# Editing a minibinder against N-acetylmuramoyl-L-alanine amidase

The target is an N-acetylmuramoyl-L-alanine amidase from Pseudomonadota.

Target sequence: MLGQAIKVISGAAIAVEFHCNAFGTATAGGTEALAQVKDKAVSKNLCAEVTQHLGNKVRGADGGWKGEGSGQHSRLSYVRNGGDILELFFISNPVELAAWDAKKWLIAKSVAQVLIDHVS

Starting binder: RTIEERLDDPAAIEAAIAEAHRRGDPVLVLALHLYDEMRRLSDDGSEITAGVADDISVTEVRGYRVDADGTPTLERTFRFAD

All structures and binding changes here are predicted, not measured.

## L7E/R62T/Y64W

Binder loop residue L7 rests against target W105. On a binder strand, R62 and Y64 meet target V8, with Y64 also reaching Q4. Adding these edits should weaken binding, so they are dropped. The binder shifts, and only W64 of the three keeps a steady contact, with V8. Lost nonpolar packing may explain the decline.

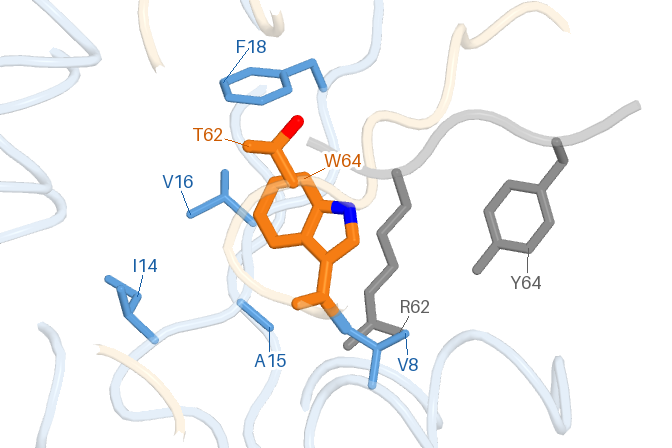
Y64W and R62T near target V8 and V16, with the old binder overlaid on the new pose, old side chains gray, new ones orange and target residues blue. Only one of the repeated predictions is pictured each time, with dashes for its possible hydrogen bonds; the text follows the consensus of the predictions, so the two can differ.

## E47R/G51K

In the binder's first strand, E47 forms a salt bridge with target R75 but lies near like-charged E17; G51 grazes target V8 and A12. Predicted affinity is roughly retained, and the starting design stays. R47 pairs with target E17 and K51 hydrogen-bonds to the target's S10 backbone. But R47 also neighbors R75, probably trading one repulsion for another.

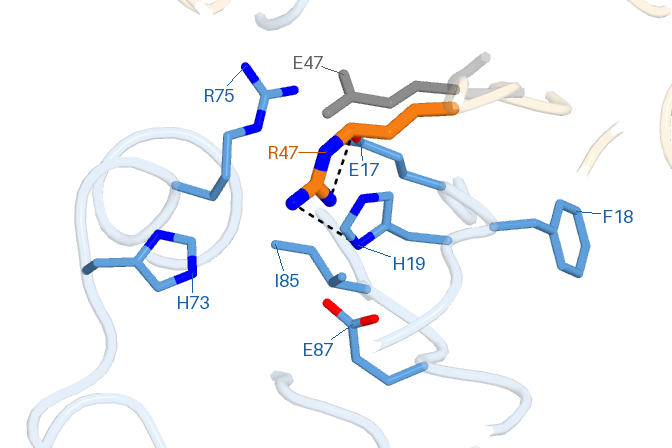
E47R with target E17, H19 and R75.

## L7F/S46L/E47K

Binder L7 touches target W105, S46 skims F18, and E47 pairs with R75. After these edits, modeled affinity is about the same, and none is kept. F7 loses steady contact, L46 remains peripheral, and K47 appears to repeat arginine's compromise between target E17 and R75.

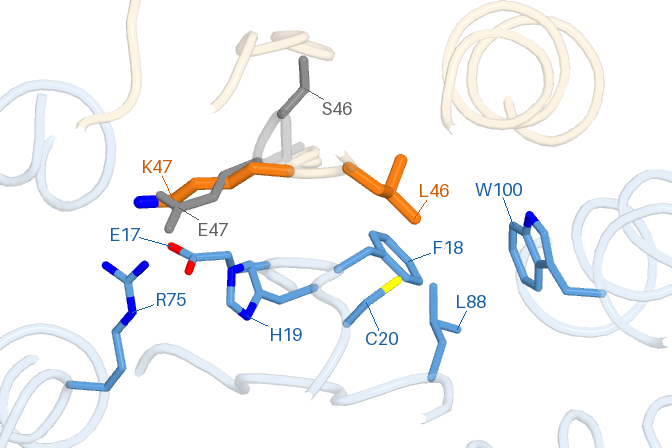
E47K and S46L near target E17, F18, H19 and R75.

## T49I/I56G

Binder strand residue T49 contacts target V8, while loop residue I56 meets target I116 and V119. Compared with the starting design, this mutant shows a predicted gain in affinity and is carried forward. I49 spans target A5, V8 and E17, whereas G56 makes little contact. The broader strand packing plausibly outweighs the loop's loss, though neither edit is tested alone.

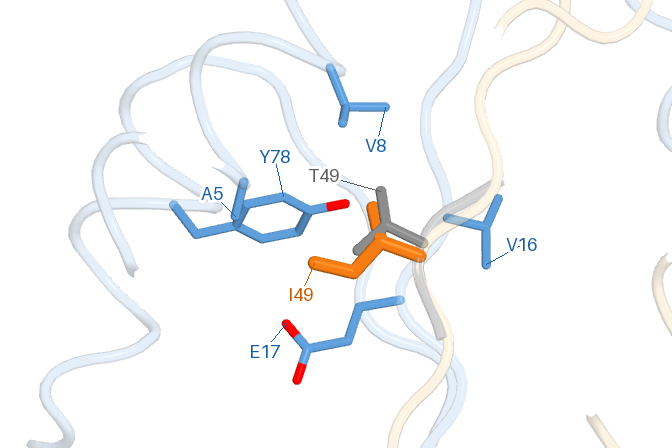
T49I with target A5, V8 and E17.

## E47F

Binder E47 now hydrogen-bonds to target H19, still near both E17 and R75. Modeling E47F suggests enhanced binding, and the edit is kept. The ring lies against target M1, E17 and H19. It probably suits this mixed-charge patch by covering surface without the repulsion that glutamate, arginine and lysine each encounter.

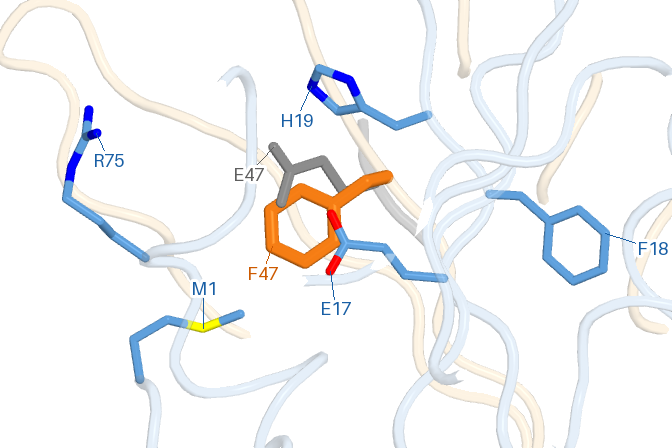
E47F with target M1, E17, H19 and R75.

## L34I/A50I

L34, in the binder's second helix, touches target F18, and binder A50 pairs its backbone with target V16. These edits produce essentially unaltered binding in the model and are set aside. I34 adds target A108 and A112, and I50 reaches F18, but losses elsewhere at target A112 and I116 may cancel the gains.

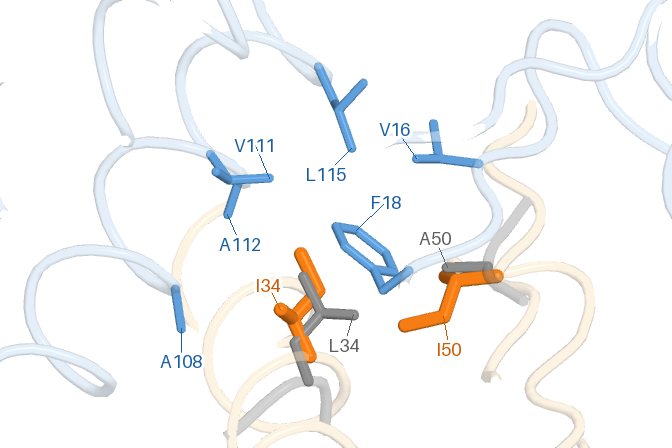
A50I and L34I near target V16, F18, A108 and A112.

## S42D/D43N

Binder loop residues S42 and D43 only brush target I91. Adding S42D/D43N should tighten binding, and both edits are kept. D42 remains peripheral, but N43 hydrogen-bonds through its backbone to target H19, bonds to the C20 backbone and touches A22.

The binder also moves, and its strand pairing slips by one residue: F47 replaces I48 as the backbone partner of target F18. The new loop bonds may secure this register, although the two edits cannot be separated.

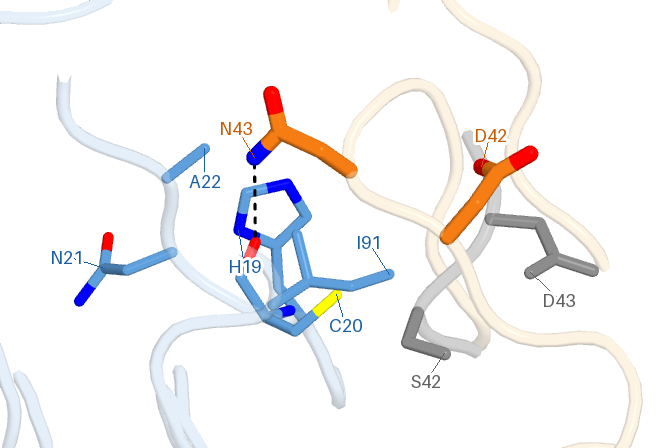
D43N and S42D near target H19, C20, A22 and I91, with the old binder overlaid on the new pose.

## L7F/F47L/Y64F

Binder L7 meets target W105, Y64 meets V8, and F47 engages F18 through both packing and backbone pairing. Predicted affinity is greatly diminished against the best design so far, and the mutant is discarded. F7 disengages, F64 moves to target M1 and Q4, and L47 leaves F18 for M1 and E17. Disrupted strand pairing is a likely contributor.

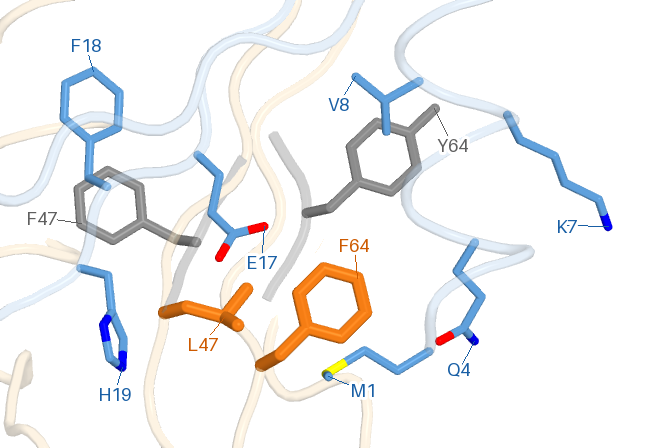
F47L and Y64F near target M1, Q4, E17 and F18.

## V27G/L34I/G51I

On the binder helix, V27 touches target Q113 and I116, and L34 touches F18, A108, V111 and A112. Binder G51 pairs with the target backbone at A13 and I14. After these edits, computed affinity is higher, and all three are kept. Both helix positions lose contacts, but I51 preserves the pairing and nestles against target I14, L115 and V119. Filling that hydrophobic site may drive the gain, though no mutant isolates G51I.

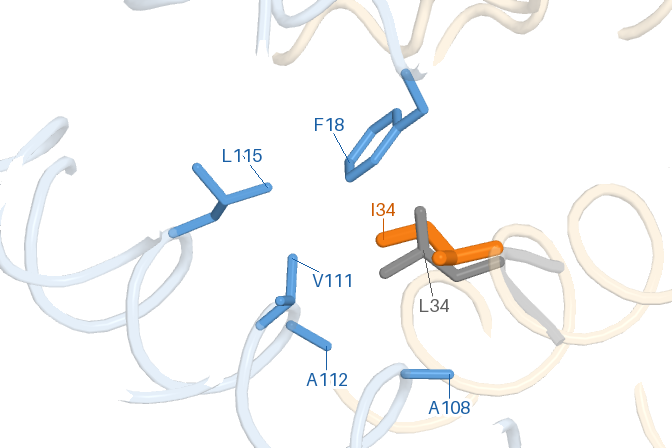
L34I among target F18, A108, V111 and A112.

## R62Q/G70N

Binder R62 hydrogen-bonds to the target backbone at V8 and S10; G70, on the third strand, grazes target M1 and R75. Compared with the best design so far, the mutant shows a large predicted loss of affinity and is rejected. Both new residues make scant contact, the binder shifts, and its N43 releases target H19 and A22. Glutamine may be too short to replace arginine's bonds.

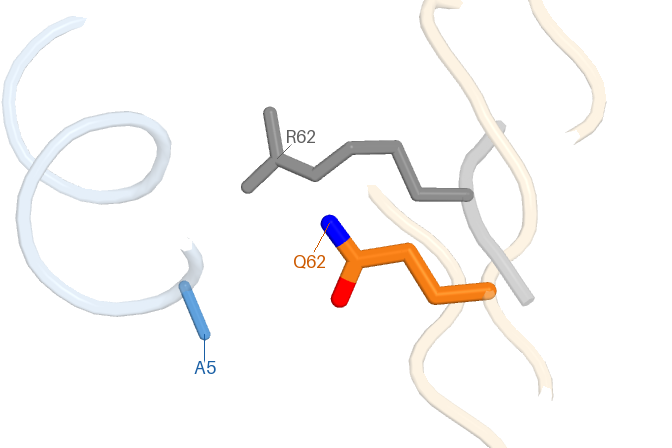
R62Q near target A5, with the old binder overlaid on the new pose.

## Y35F

Binder helix residue Y35 lies against target K104 and W105. Removing its hydroxyl appears in the model to impair binding severely, so tyrosine stays. F35 keeps both contacts and adds target A108, yet the binder repositions and its loop lets go of target H19 and A22. The local contacts do not explain why the hydroxyl matters.

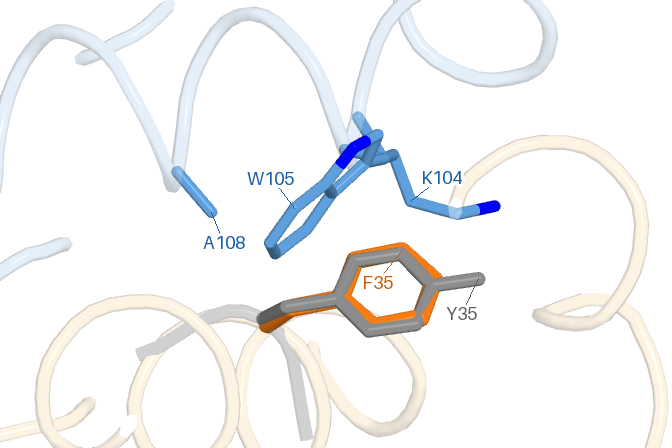
Y35F with target K104, W105 and A108.

## I51V

Binder I51 sits against target I14, L115 and V119. Shortening it produces little change in predicted binding, and isoleucine stays. V51 loses L115 but keeps the other contacts and the backbone pairing, so a smaller branched side chain seems sufficient.

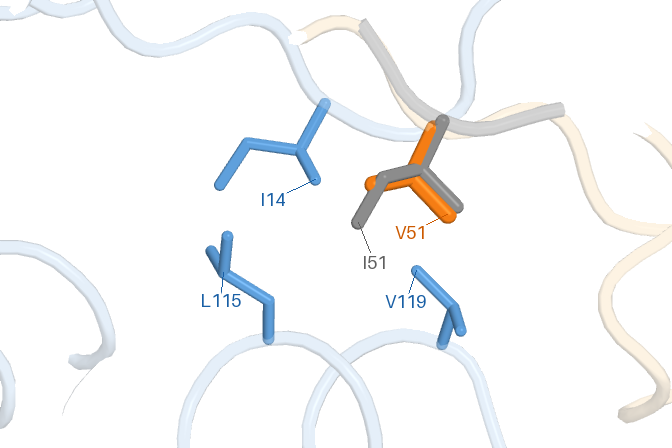
I51V with target I14, L115 and V119.

## S46K/V58W

Binder S46 hydrogen-bonds to target E17 and touches H19, while second-strand V58 skims target I116 and V119. Adding these edits should weaken binding, and neither is kept. K46 loses the hydrogen bond. W58 covers I116 and V119, but binder L30 loses target L115 and I116, suggesting that the bulky ring displaces existing packing.

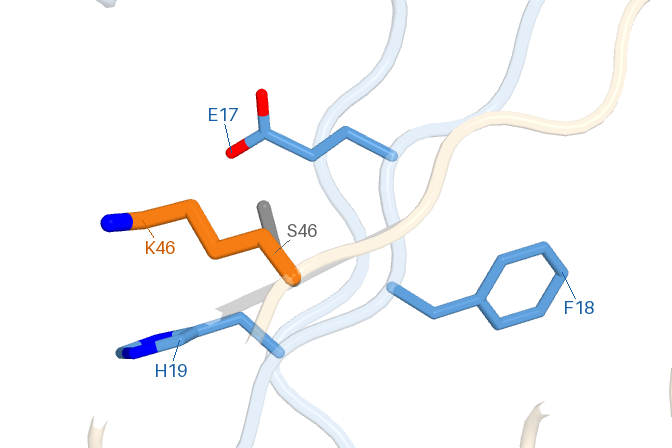
S46K with target E17, F18 and H19.

## M38E

Binder helix residue M38 contacts target F18, W100 and A108. With glutamate there, predicted affinity is about level with the best design so far, which stands. E38 touches target W100 and K104, and binder I34 picks up F18, perhaps compensating.

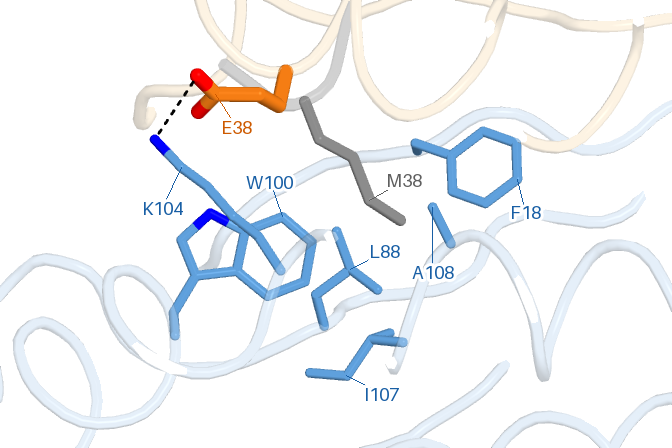
M38E near target F18, W100 and K104.

## E4L/A50T

Binder loop residue E4 hydrogen-bonds to target W105 and forms a salt bridge with K109; binder A50 touches target A15. After these edits, expected affinity is lower, and both are dropped. L4 retains only packing against W105. The binder shifts, with T50 pairing with target V16 and N43 losing its bond to target H19, which suggests a costly return to the earlier register.

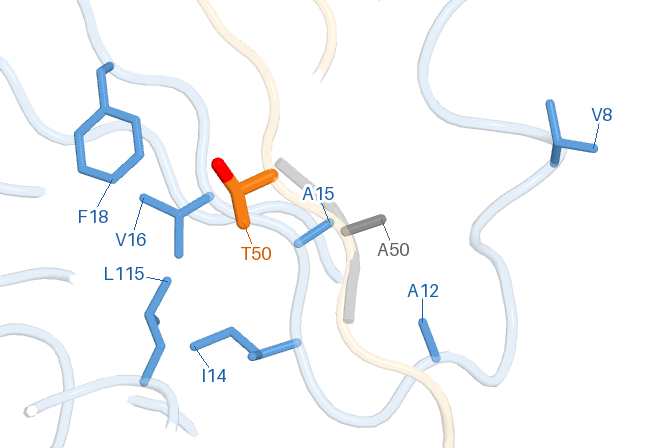
A50T near target A15, V16 and L115.

## E4I/I48V

Binder E4 bonds to target W105 and K109, while I48 rests on target V8, E17 and Y78. Against the best design so far, this mutant shows a steep predicted loss of affinity and is discarded. I4 keeps W105 but no polar bonds. In a shifted pose, V48 pairs with target F18 and binder N43 loses H19 and A22, again implicating the register.

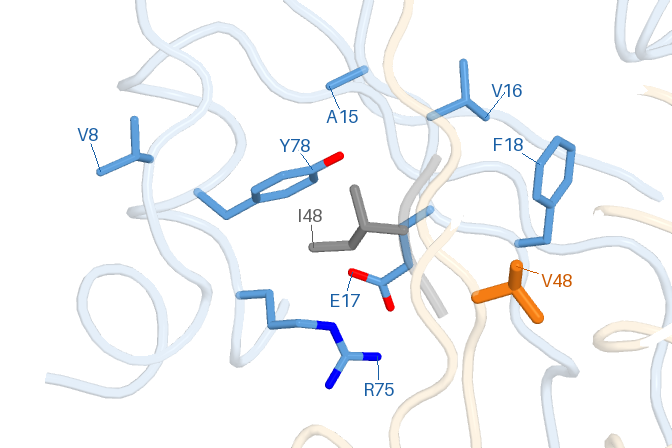
I48V near target V8, E17, F18 and Y78.

## M38A

This edit trims binder M38, which touches target F18, W100 and A108. As modeled, it appears to leave binding largely unaffected, and methionine stays. A38 still meets W100, and binder I34 again takes up F18, which may explain this position's tolerance.

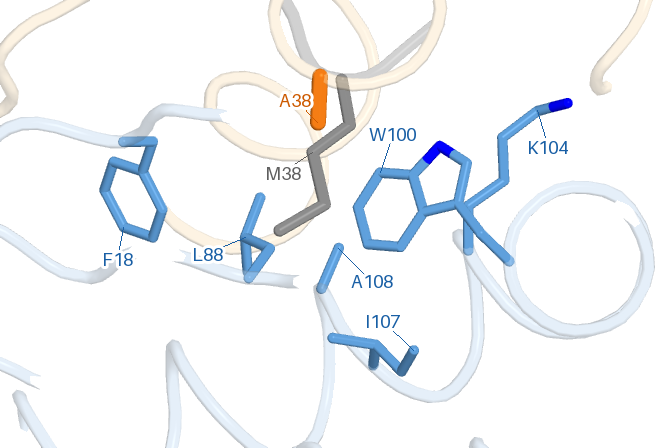
M38A near target F18, W100 and A108.

## I48A/I51L/Y64F

Binder I48 touches target V8, E17 and Y78, I51 meets I14, L115 and V119, and Y64 meets V8. The edits produce much weaker predicted binding and are rejected. A48 pairs with target F18, L51 loses its backbone bonds and moves to target I9 and A12, and F64 has no steady contact. The strand has probably slipped back, though no single edit can be blamed.

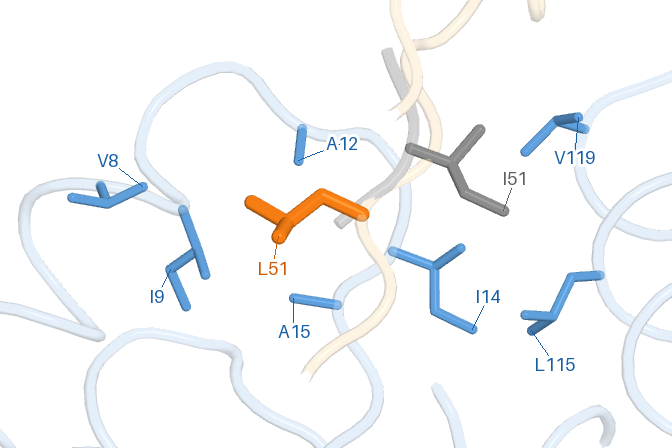
I51L near target I9, A12, I14 and L115.

## What the target wants from a binder

The best design overall carries V27G/L34I/S42D/D43N/E47F/T49I/G51I/I56G and is predicted to bind far better than the start.

Final binder: RTIEERLDDPAAIEAAIAEAHRRGDPGLVLALHIYDEMRRLDNDGSFIIAIVADDGSVTEVRGYRVDADGTPTLERTFRFAD

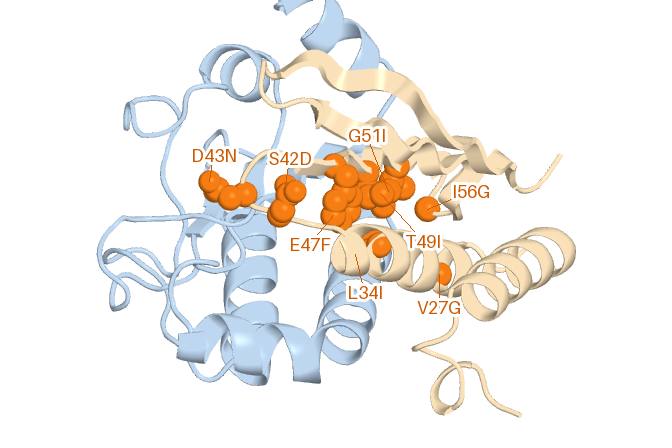
The final complex, with the target pale blue, the binder pale orange and side chains changed from the start as orange spheres.

The predictions favor a binder strand paired with the target backbone from A13 to F18 and lined with hydrophobic side chains. Binder F47 and I49 meet target F18, I48 covers V8 and Y78, and isoleucine or valine at 51 meets I14 and V119. Polar binder residues appear to hold this register: N43 at target H19 and C20, S46 at E17, and R62 at V8 and S10.

On the binder helix, they favor nonpolar residues at 30, 31 and 34 against the target helix, and tyrosine at 35 beside target K104 and W105. Binder position 38 tolerates both alanine and glutamate.

The predictions argue most directly against Y35F, and they prefer phenylalanine to either charge at binder position 47. Mutants that shorten binder I48 or replace E4, R62 or Y64 also fare worse, though always with other edits present. Added contacts alone do not ensure a predicted gain, especially when the strand slips or the loop around binder N43 lets go.